# Fitting a nanobody to the strands of a bacterial sulfurtransferase

A leucine on a strand of our target, a bacterial sulfurtransferase, was the landmark of this site. The starting nanobody gathered a phenylalanine, a histidine and a leucine of its own around it. Every structure and every effect on binding described here was predicted by computation, and none was measured.

The target sequence: MTDHPLDTKGLQCPLPVLRARKAIRAIAIGETLTVEATDPGARKDFPAFCEATGNRLLSVGEQDGILRFVIERTA

The starting nanobody: EVQLLESGGGEVQPGGSLRLSCAASGFTFSDNFMHWYRQAPGKQREWVSTIDTEGGTQYASSVKGRFTISRDNAKNTLYLQMSSLRAEDTAVYYCAKLGYDGDRMTVDMYWGQGTLVTVKP

Here is the predicted structure of the unmutated complex.
Amino acid sequence: MTDHPLDTKGLQCPLPVLRARKAIRAIAIGETLTVEATDPGARKDFPAFCEATGNRLLSVGEQDGILRFVIERTA
Amino acid sequence: EVQLLESGGGEVQPGGSLRLSCAASGFTFSDNFMHWYRQAPGKQREWVSTIDTEGGTQYASSVKGRFTISRDNAKNTLYLQMSSLRAEDTAVYYCAKLGYDGDRMTVDMYWGQGTLVTVKP
Repeated sequence: MTDHPLDTKGLQCPLPVLRARKAIRAIAIGETLTVEATDPGARKDFPAFCEATGNRLLSVGEQDGILRFVIERTA
Repeated sequence: EVQLLESGGGEVQPGGSLRLSCAASGFTFSDNFMHWYRQAPGKQREWVSTIDTEGGTQYASSVKGRFTISRDNAKNTLYLQMSSLRAEDTAVYYCAKLGYDGDRMTVDMYWGQGTLVTVKP
């Protein structure tokens, strides 16, 4: 799958999700958006974003305080 | 080497139940989201269900309320409990995990060989 990075490190709620909402509309169905975030609230916000928008959360990871969300555009 | 081995498929009557298993090796199972996909004859592979690393679950609307995904991290095993099976559930079912390659900017899914579920008409 073609992946599109989105950097939201240093941003706080609601900015990471607002950026992701815009970014996911710009990729093709079946492609992925990989969001990096440092806001601890992102752990709850991105699963909720995926459920609300009908897009699929494929992975959540963390390294060195950076959260990584891999989201497939399905709709 | 990532290995995913599905089992538990078979032939069943409508309304019946099956439990699929996926034995996983070659990666840290407990650190990975795990997925079930299926492919009916002549159709594209479609997502069925996902379980995250903390036991949170998501389901396709077509299977919600009938299928239950679960995992046993001590046994490196993923499960799919299927109930109230219908003819449209006939498919090869695949266990999957995500592979991310940041150098190539790609996301790949690792797949098992699949297990066939046939629900008689």

Numbering runs sequentially along each chain, without an antibody scheme. At the outset, the binder's CDR1 loop lay against target residues Leu57 to Val60, and its framework residue Trp47 rested on target Arg56. CDR3 reached across to the target's Val70 and N-terminal segment. Each variant was compared with the best design so far, which we will call the reference, beginning with this nanobody.

## 1. Met109Gln

We begin in CDR3, where Met109Gln replaced a binder methionine that leaned on target Met1. The modelled interface held level, and the reference stayed. The glutamine still touched Met1 and hydrogen-bonded to its backbone. The pose shifted, giving binder Tyr37 a hydrogen bond to target Glu72 while separating binder Leu98 from target Val70. Those gains and losses may have cancelled.

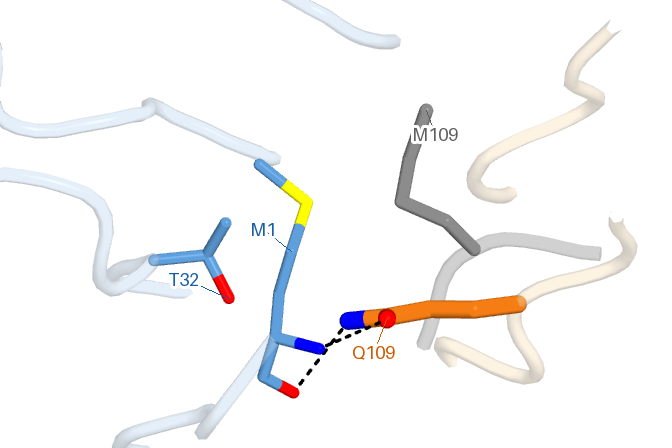
Met109Gln with the old binder laid onto the new pose, showing the old side chain in gray, the new one in orange, and target Met1 and Thr32 in blue. Only one of the repeated predictions is pictured each time, with dashes for its possible hydrogen bonds; some don't hold up in repeat predictions, and the text doesn't count them.

## 2. Phe33Arg

Binder Phe33, in CDR1, lay across target Leu57, Leu58, Ser59 and Val60. Exchanging its ring for a charged arginine left the modelled interface about as good as before, and the mutation was not kept. The nanobody took a different pose, however, with Arg33 forming a salt bridge to target Glu51. The tie therefore did not show that arginine could do the ring's job.

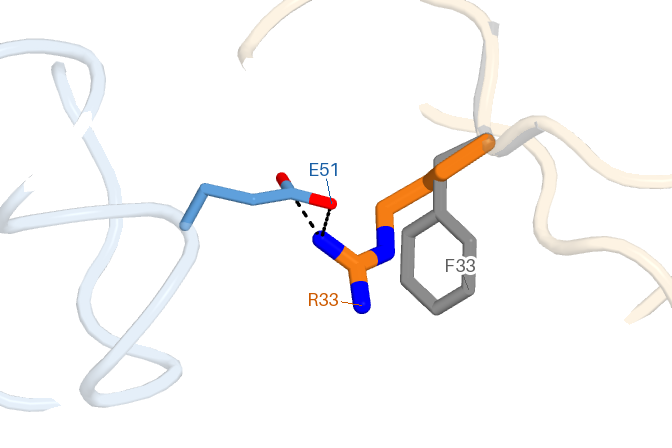
Phe33Arg and target Glu51, with the old binder laid onto the new pose.

## 3. Phe33Tyr

Phe33Tyr added just a hydroxyl to the same ring over target Leu57 to Val60. The modelled interface deteriorated, so phenylalanine remained. No reliable pose emerged from which to read contacts. Perhaps the hydroxyl fitted poorly against the strand, while tyrosine lacked the charge that had offered arginine another arrangement.

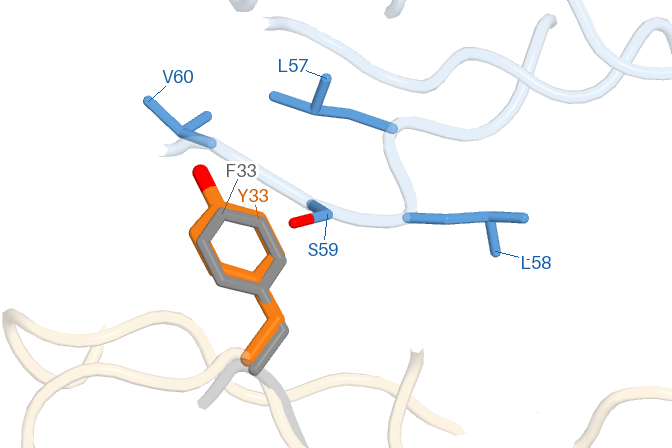
Phe33Tyr with target Leu57, Leu58, Ser59 and Val60.

## 4. His35Val

Nearby in CDR1, binder His35 pressed against target Leu58 and hydrogen-bonded to its backbone. With His35Val, the modelled interface deteriorated severely, and the variant was dropped. Again the nanobody could not be placed with confidence. Valine is shorter and its side chain cannot hydrogen-bond, so the mutation probably removed an anchor on the strand.

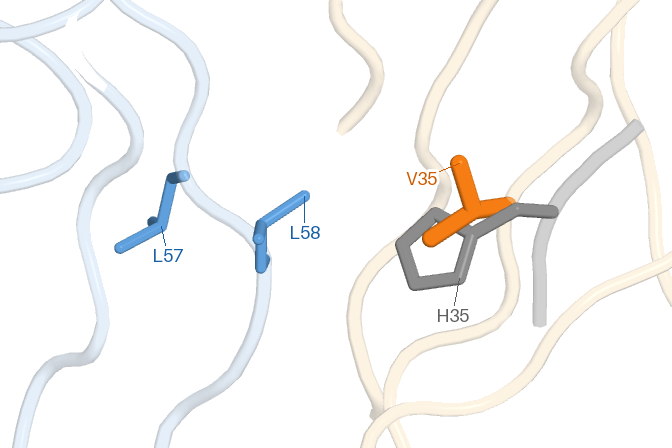
His35Val with target Leu57 and Leu58.

## 5. Val107Ile

Back in CDR3, binder Val107 touched target Met1, Asp3, Thr32 and Val70, and shared a backbone hydrogen bond with Met1. Val107Ile made little difference to the modelled interface and was set aside. Isoleucine kept only the contacts with Asp3 and Val70, suggesting that extra hydrophobic bulk offered nothing here and that the other contacts were dispensable.

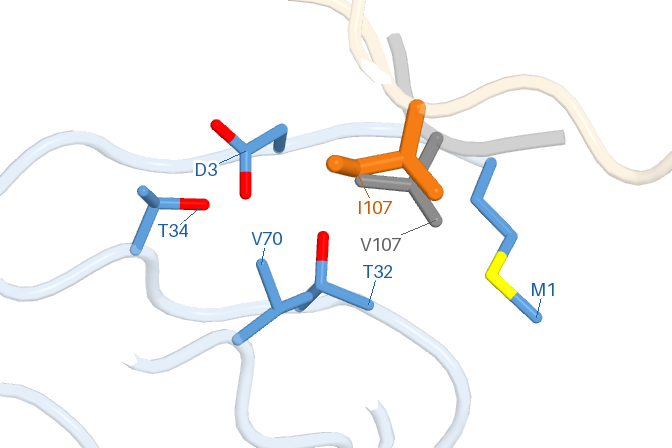
Val107Ile with target Met1, Asp3, Thr32, Thr34 and Val70.

## 6. Leu98Tyr

Leu98Tyr put an aromatic ring in place of the CDR3 leucine that met target Leu58 and Val70. The modelled interface neither improved nor deteriorated appreciably, so the starting design remained the reference. Tyrosine kept both partners and reached target Ser59, but binder Val107 lost touch with Val70. The larger side chain seemed merely to redistribute the packing.

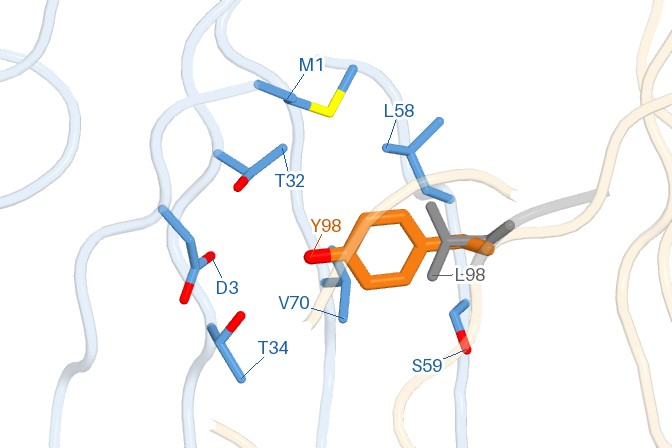
Leu98Tyr with target Met1, Asp3, Thr32, Thr34, Leu58, Ser59 and Val70.

## 7. Gly102Pro

Binder Gly102, in the middle of CDR3, had no lasting contact with the target. When it became proline, the modelled interface improved greatly, and this variant became the reference.

The proline had no lasting contact either, so direct interactions did not explain the gain. Glycine allows a backbone many shapes, whereas proline allows few. A reasonable inference is that the mutation steadied the loop in a shape that presented its other residues well.

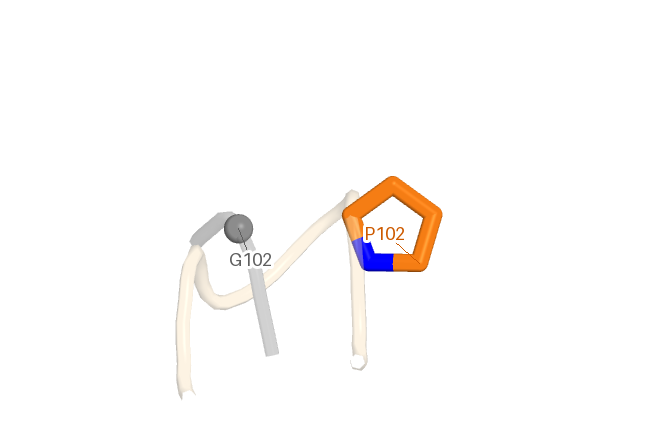
Gly102Pro with the old binder laid onto the new pose and no target residue close enough to draw.

## 8. Tyr100Phe

In the new reference, CDR3 residue Tyr100 rested against target Thr34 and Arg68. Tyr100Phe removed its hydroxyl, and the modelled interface deteriorated sharply, leaving tyrosine in place. Phenylalanine held on to Arg68 but not Thr34, and binder Val107 came away from target Val70. The hydroxyl may have supplied useful reach or polarity, although no hydrogen bond to the target was seen for it.

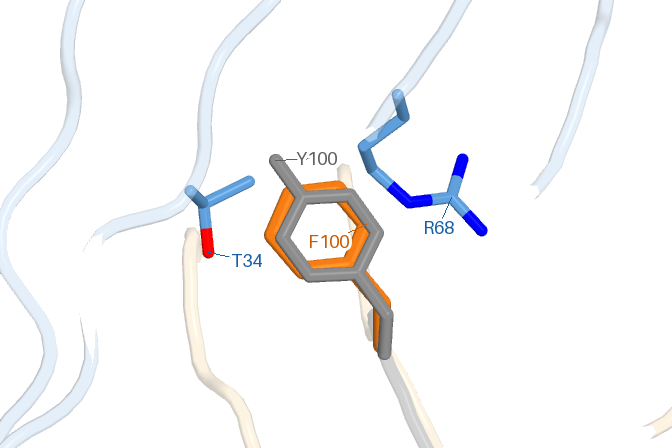
Tyr100Phe with target Thr34 and Arg68.

## 9. Val107Ser

Binder Val107 by now touched target Asp3 and Val70, and Val107Ser made it small and polar. The modelled interface improved, so the reference became Gly102Pro + Val107Ser. Serine stayed against Val70, hydrogen-bonded to target Thr34, and used its backbone to bond to Asp3. This partly polar patch probably rewarded a hydroxyl, which neither valine nor isoleucine could offer.

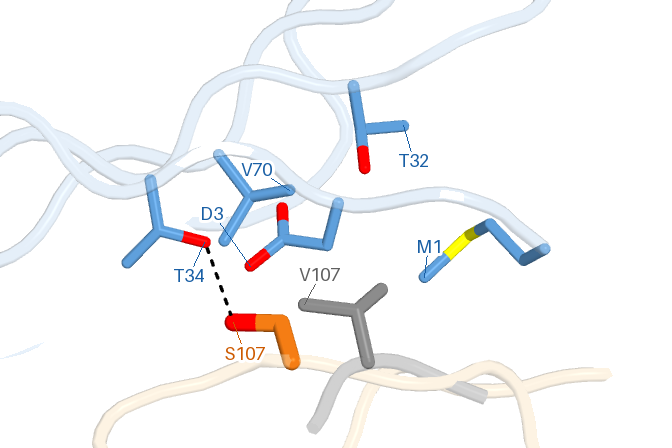
Val107Ser with target Met1, Asp3, Thr32, Thr34 and Val70.

## 10. Tyr100Trp

Tyr100Trp enlarged the binder ring that lay on target Thr34 and Arg68. The modelled interface was essentially unchanged, and the reference kept its tyrosine. Tryptophan preserved both contacts. Like tyrosine, it is aromatic, extends farther than phenylalanine and carries a polar group, which may be why it served equally well.

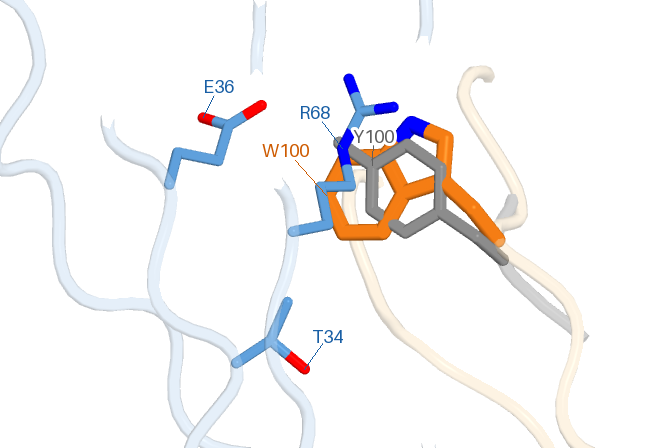
Tyr100Trp with target Thr34, Glu36 and Arg68.

## 11. Leu98Val

Leu98Val shortened the CDR3 side chain that now sat against target Leu58, Ser59 and Val70. This improved the modelled interface, and the mutation joined Gly102Pro + Val107Ser in the reference. Valine touched the same residues, so the contacts alone gave no explanation. Because it branches close to the backbone, it may have favored an extended local shape and covered the patch with less side-chain freedom to lose.

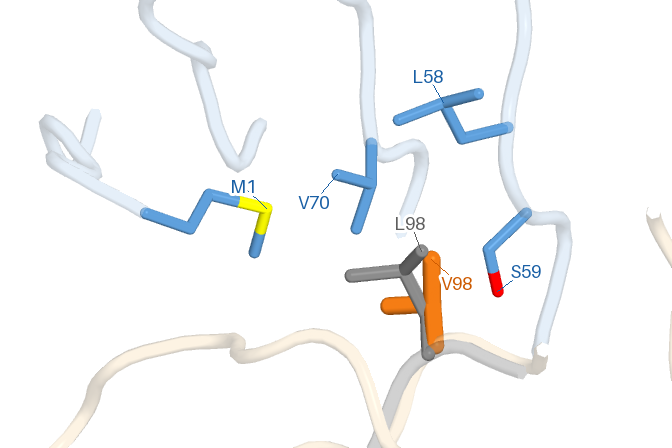
Leu98Val with target Met1, Leu58, Ser59 and Val70.

## 12. Asp108Glu

Binder Asp108, also in CDR3, only grazed target Met1. Lengthening it to glutamate left the modelled interface much as it was, and aspartate stayed. Glutamate made the same glancing contact, apparently finding no partner with its added reach.

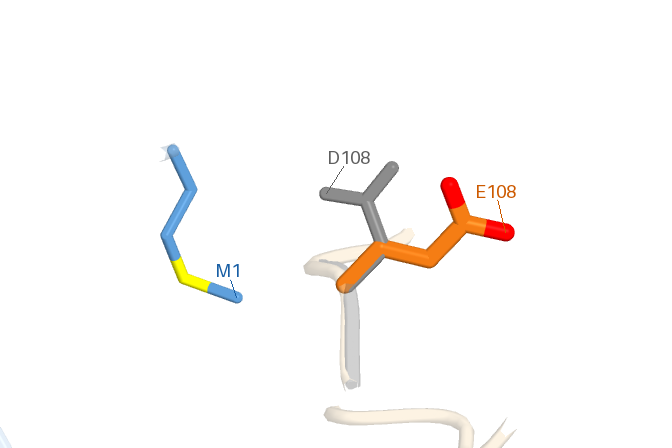
Asp108Glu with target Met1.

## 13. Tyr100Arg

Tyr100Arg swapped the binder's ring on target Thr34 and Arg68 for a flexible, positive side chain. A large deterioration of the modelled interface followed, and the reference stood. Arginine found no stable partner, the pose shifted, and binder Ser107 left target Val70. Losing the flat ring was a likely cause, perhaps compounded by repulsion from Arg68.

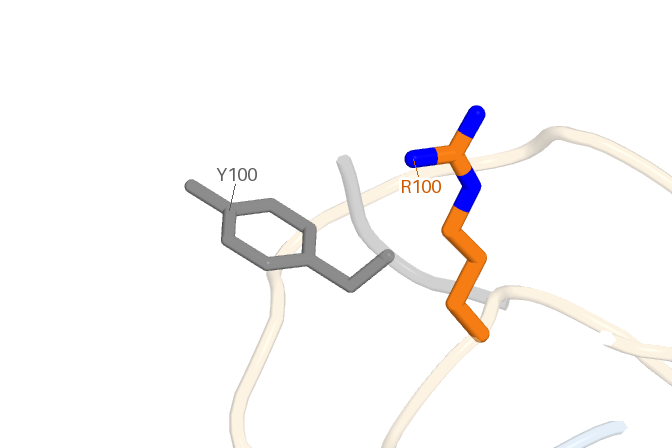
Tyr100Arg with the old binder laid onto the new pose and no target residue near enough to draw.

## 14. Tyr100Asp

Tyr100Asp brought a short, negative side chain to the same binder position beside target Thr34 and Arg68. The modelled interface deteriorated heavily, and this variant was discarded. Aspartate made no persistent contact, and binder Ser107 again lost target Val70.

In the shifted pose, binder Pro102 met target Gln63, binder Met105 met target Pro5, and the backbone of binder Arg104 hydrogen-bonded to target Arg68. These additions did not compensate. With both charges failing, the position appeared to need a large aromatic surface more than a charge to match Arg68.

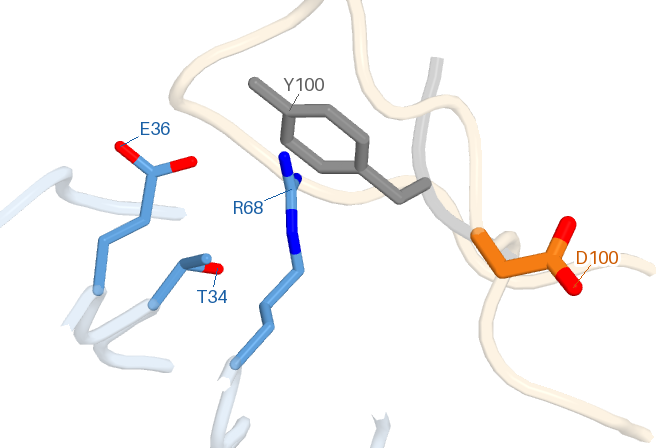
Tyr100Asp with target Thr34, Glu36 and Arg68.

## 15. Asp31Met

In CDR1, Asp31Met replaced a binder aspartate that just brushed target Val60. The modelled interface showed no real change, and the mutation was not carried forward. Methionine did not settle on the target, although binder Thr106 gained a contact with target Asp3. Position 31 was probably too peripheral for a hydrophobic side chain to help.

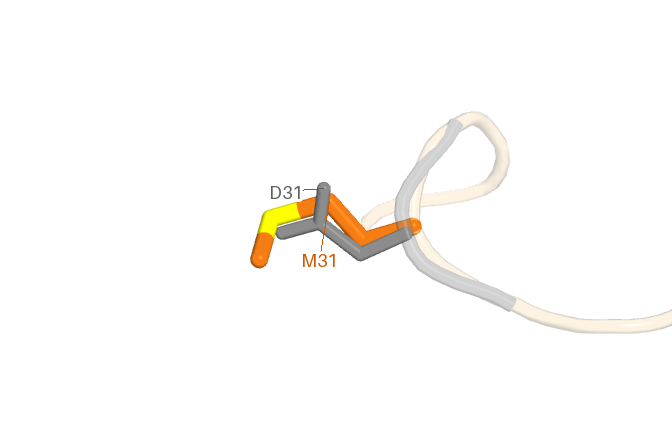
Asp31Met, with no target residue close enough to draw.

## 16. Val98Ile

Val98Ile added a carbon to the binder valine facing target Leu58, Ser59 and Val70. The modelled interface came out about even, so valine was retained. Isoleucine kept those partners and reached target Met1, while binder Met109 lost its own contact with Met1. Isoleucine also branches at the beta carbon, so the tie fitted the idea that branching mattered more than exact size.

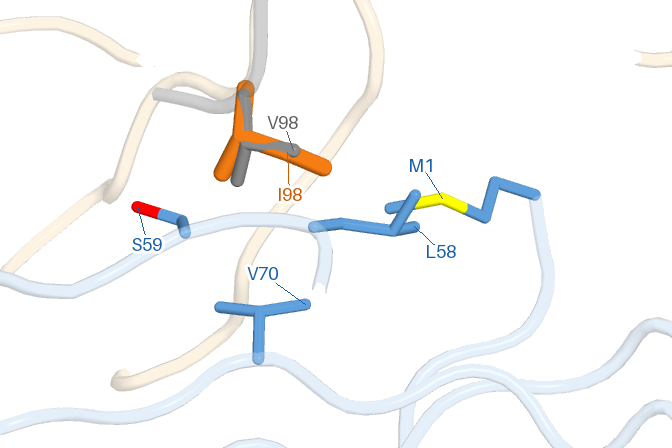
Val98Ile with target Met1, Leu58, Ser59 and Val70.

## 17. Asp108Val

Asp108Val removed the charge from the binder residue that skimmed target Met1. The modelled interface held steady, as did the reference. Valine touched Met1 just as lightly, consistent with a tolerant position. Binder Tyr100 lost its contact with target Thr34 at no evident cost, a warning against blaming the Tyr100Phe result on that contact alone.

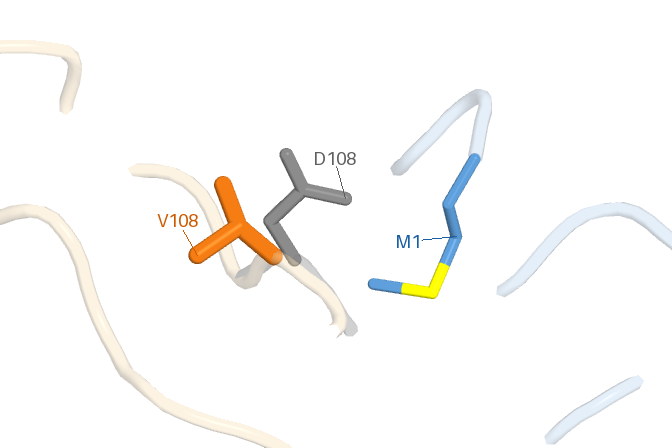
Asp108Val with target Met1.

## The resulting design and what the target favored

The best design overall was Leu98Val + Gly102Pro + Val107Ser. Its modelled interface was greatly improved over the start and was predicted with confidence.

Its sequence: EVQLLESGGGEVQPGGSLRLSCAASGFTFSDNFMHWYRQAPGKQREWVSTIDTEGGTQYASSVKGRFTISRDNAKNTLYLQMSSLRAEDTAVYYCAKVGYDPDRMTSDMYWGQGTLVTVKP

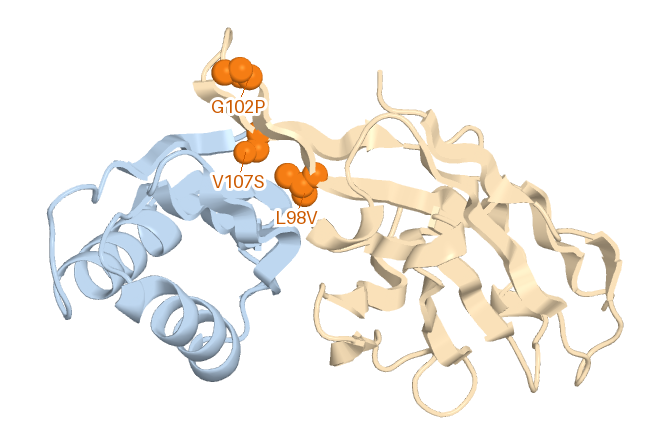
The whole final complex, with the target in pale blue, the binder in pale orange, and the side chains of Leu98Val + Gly102Pro + Val107Ser as orange spheres.

So what did this target want from a binder? Along its strand from Leu57 to Val60, the predictions favored a plain phenyl ring at binder position 33 and a histidine at 35 to bond with the backbone of target Leu58. Binder Trp47 on target Arg56, never varied, and binder Met109 on target Met1 added further packing.

In CDR3, they favored a beta-branched hydrophobic residue at 98 against target Leu58 and Val70, and tyrosine or tryptophan at 100 against target Thr34 and Arg68. They also favored serine at 107 for hydrogen bonding to target Asp3 and Thr34, and proline at 102, presumably to shape the loop.

The mutations tried at binder positions 31, 108 and 109 offered little. The choices to avoid, by these predictions, were tyrosine at 33, valine at 35, and phenylalanine, arginine or aspartate at 100.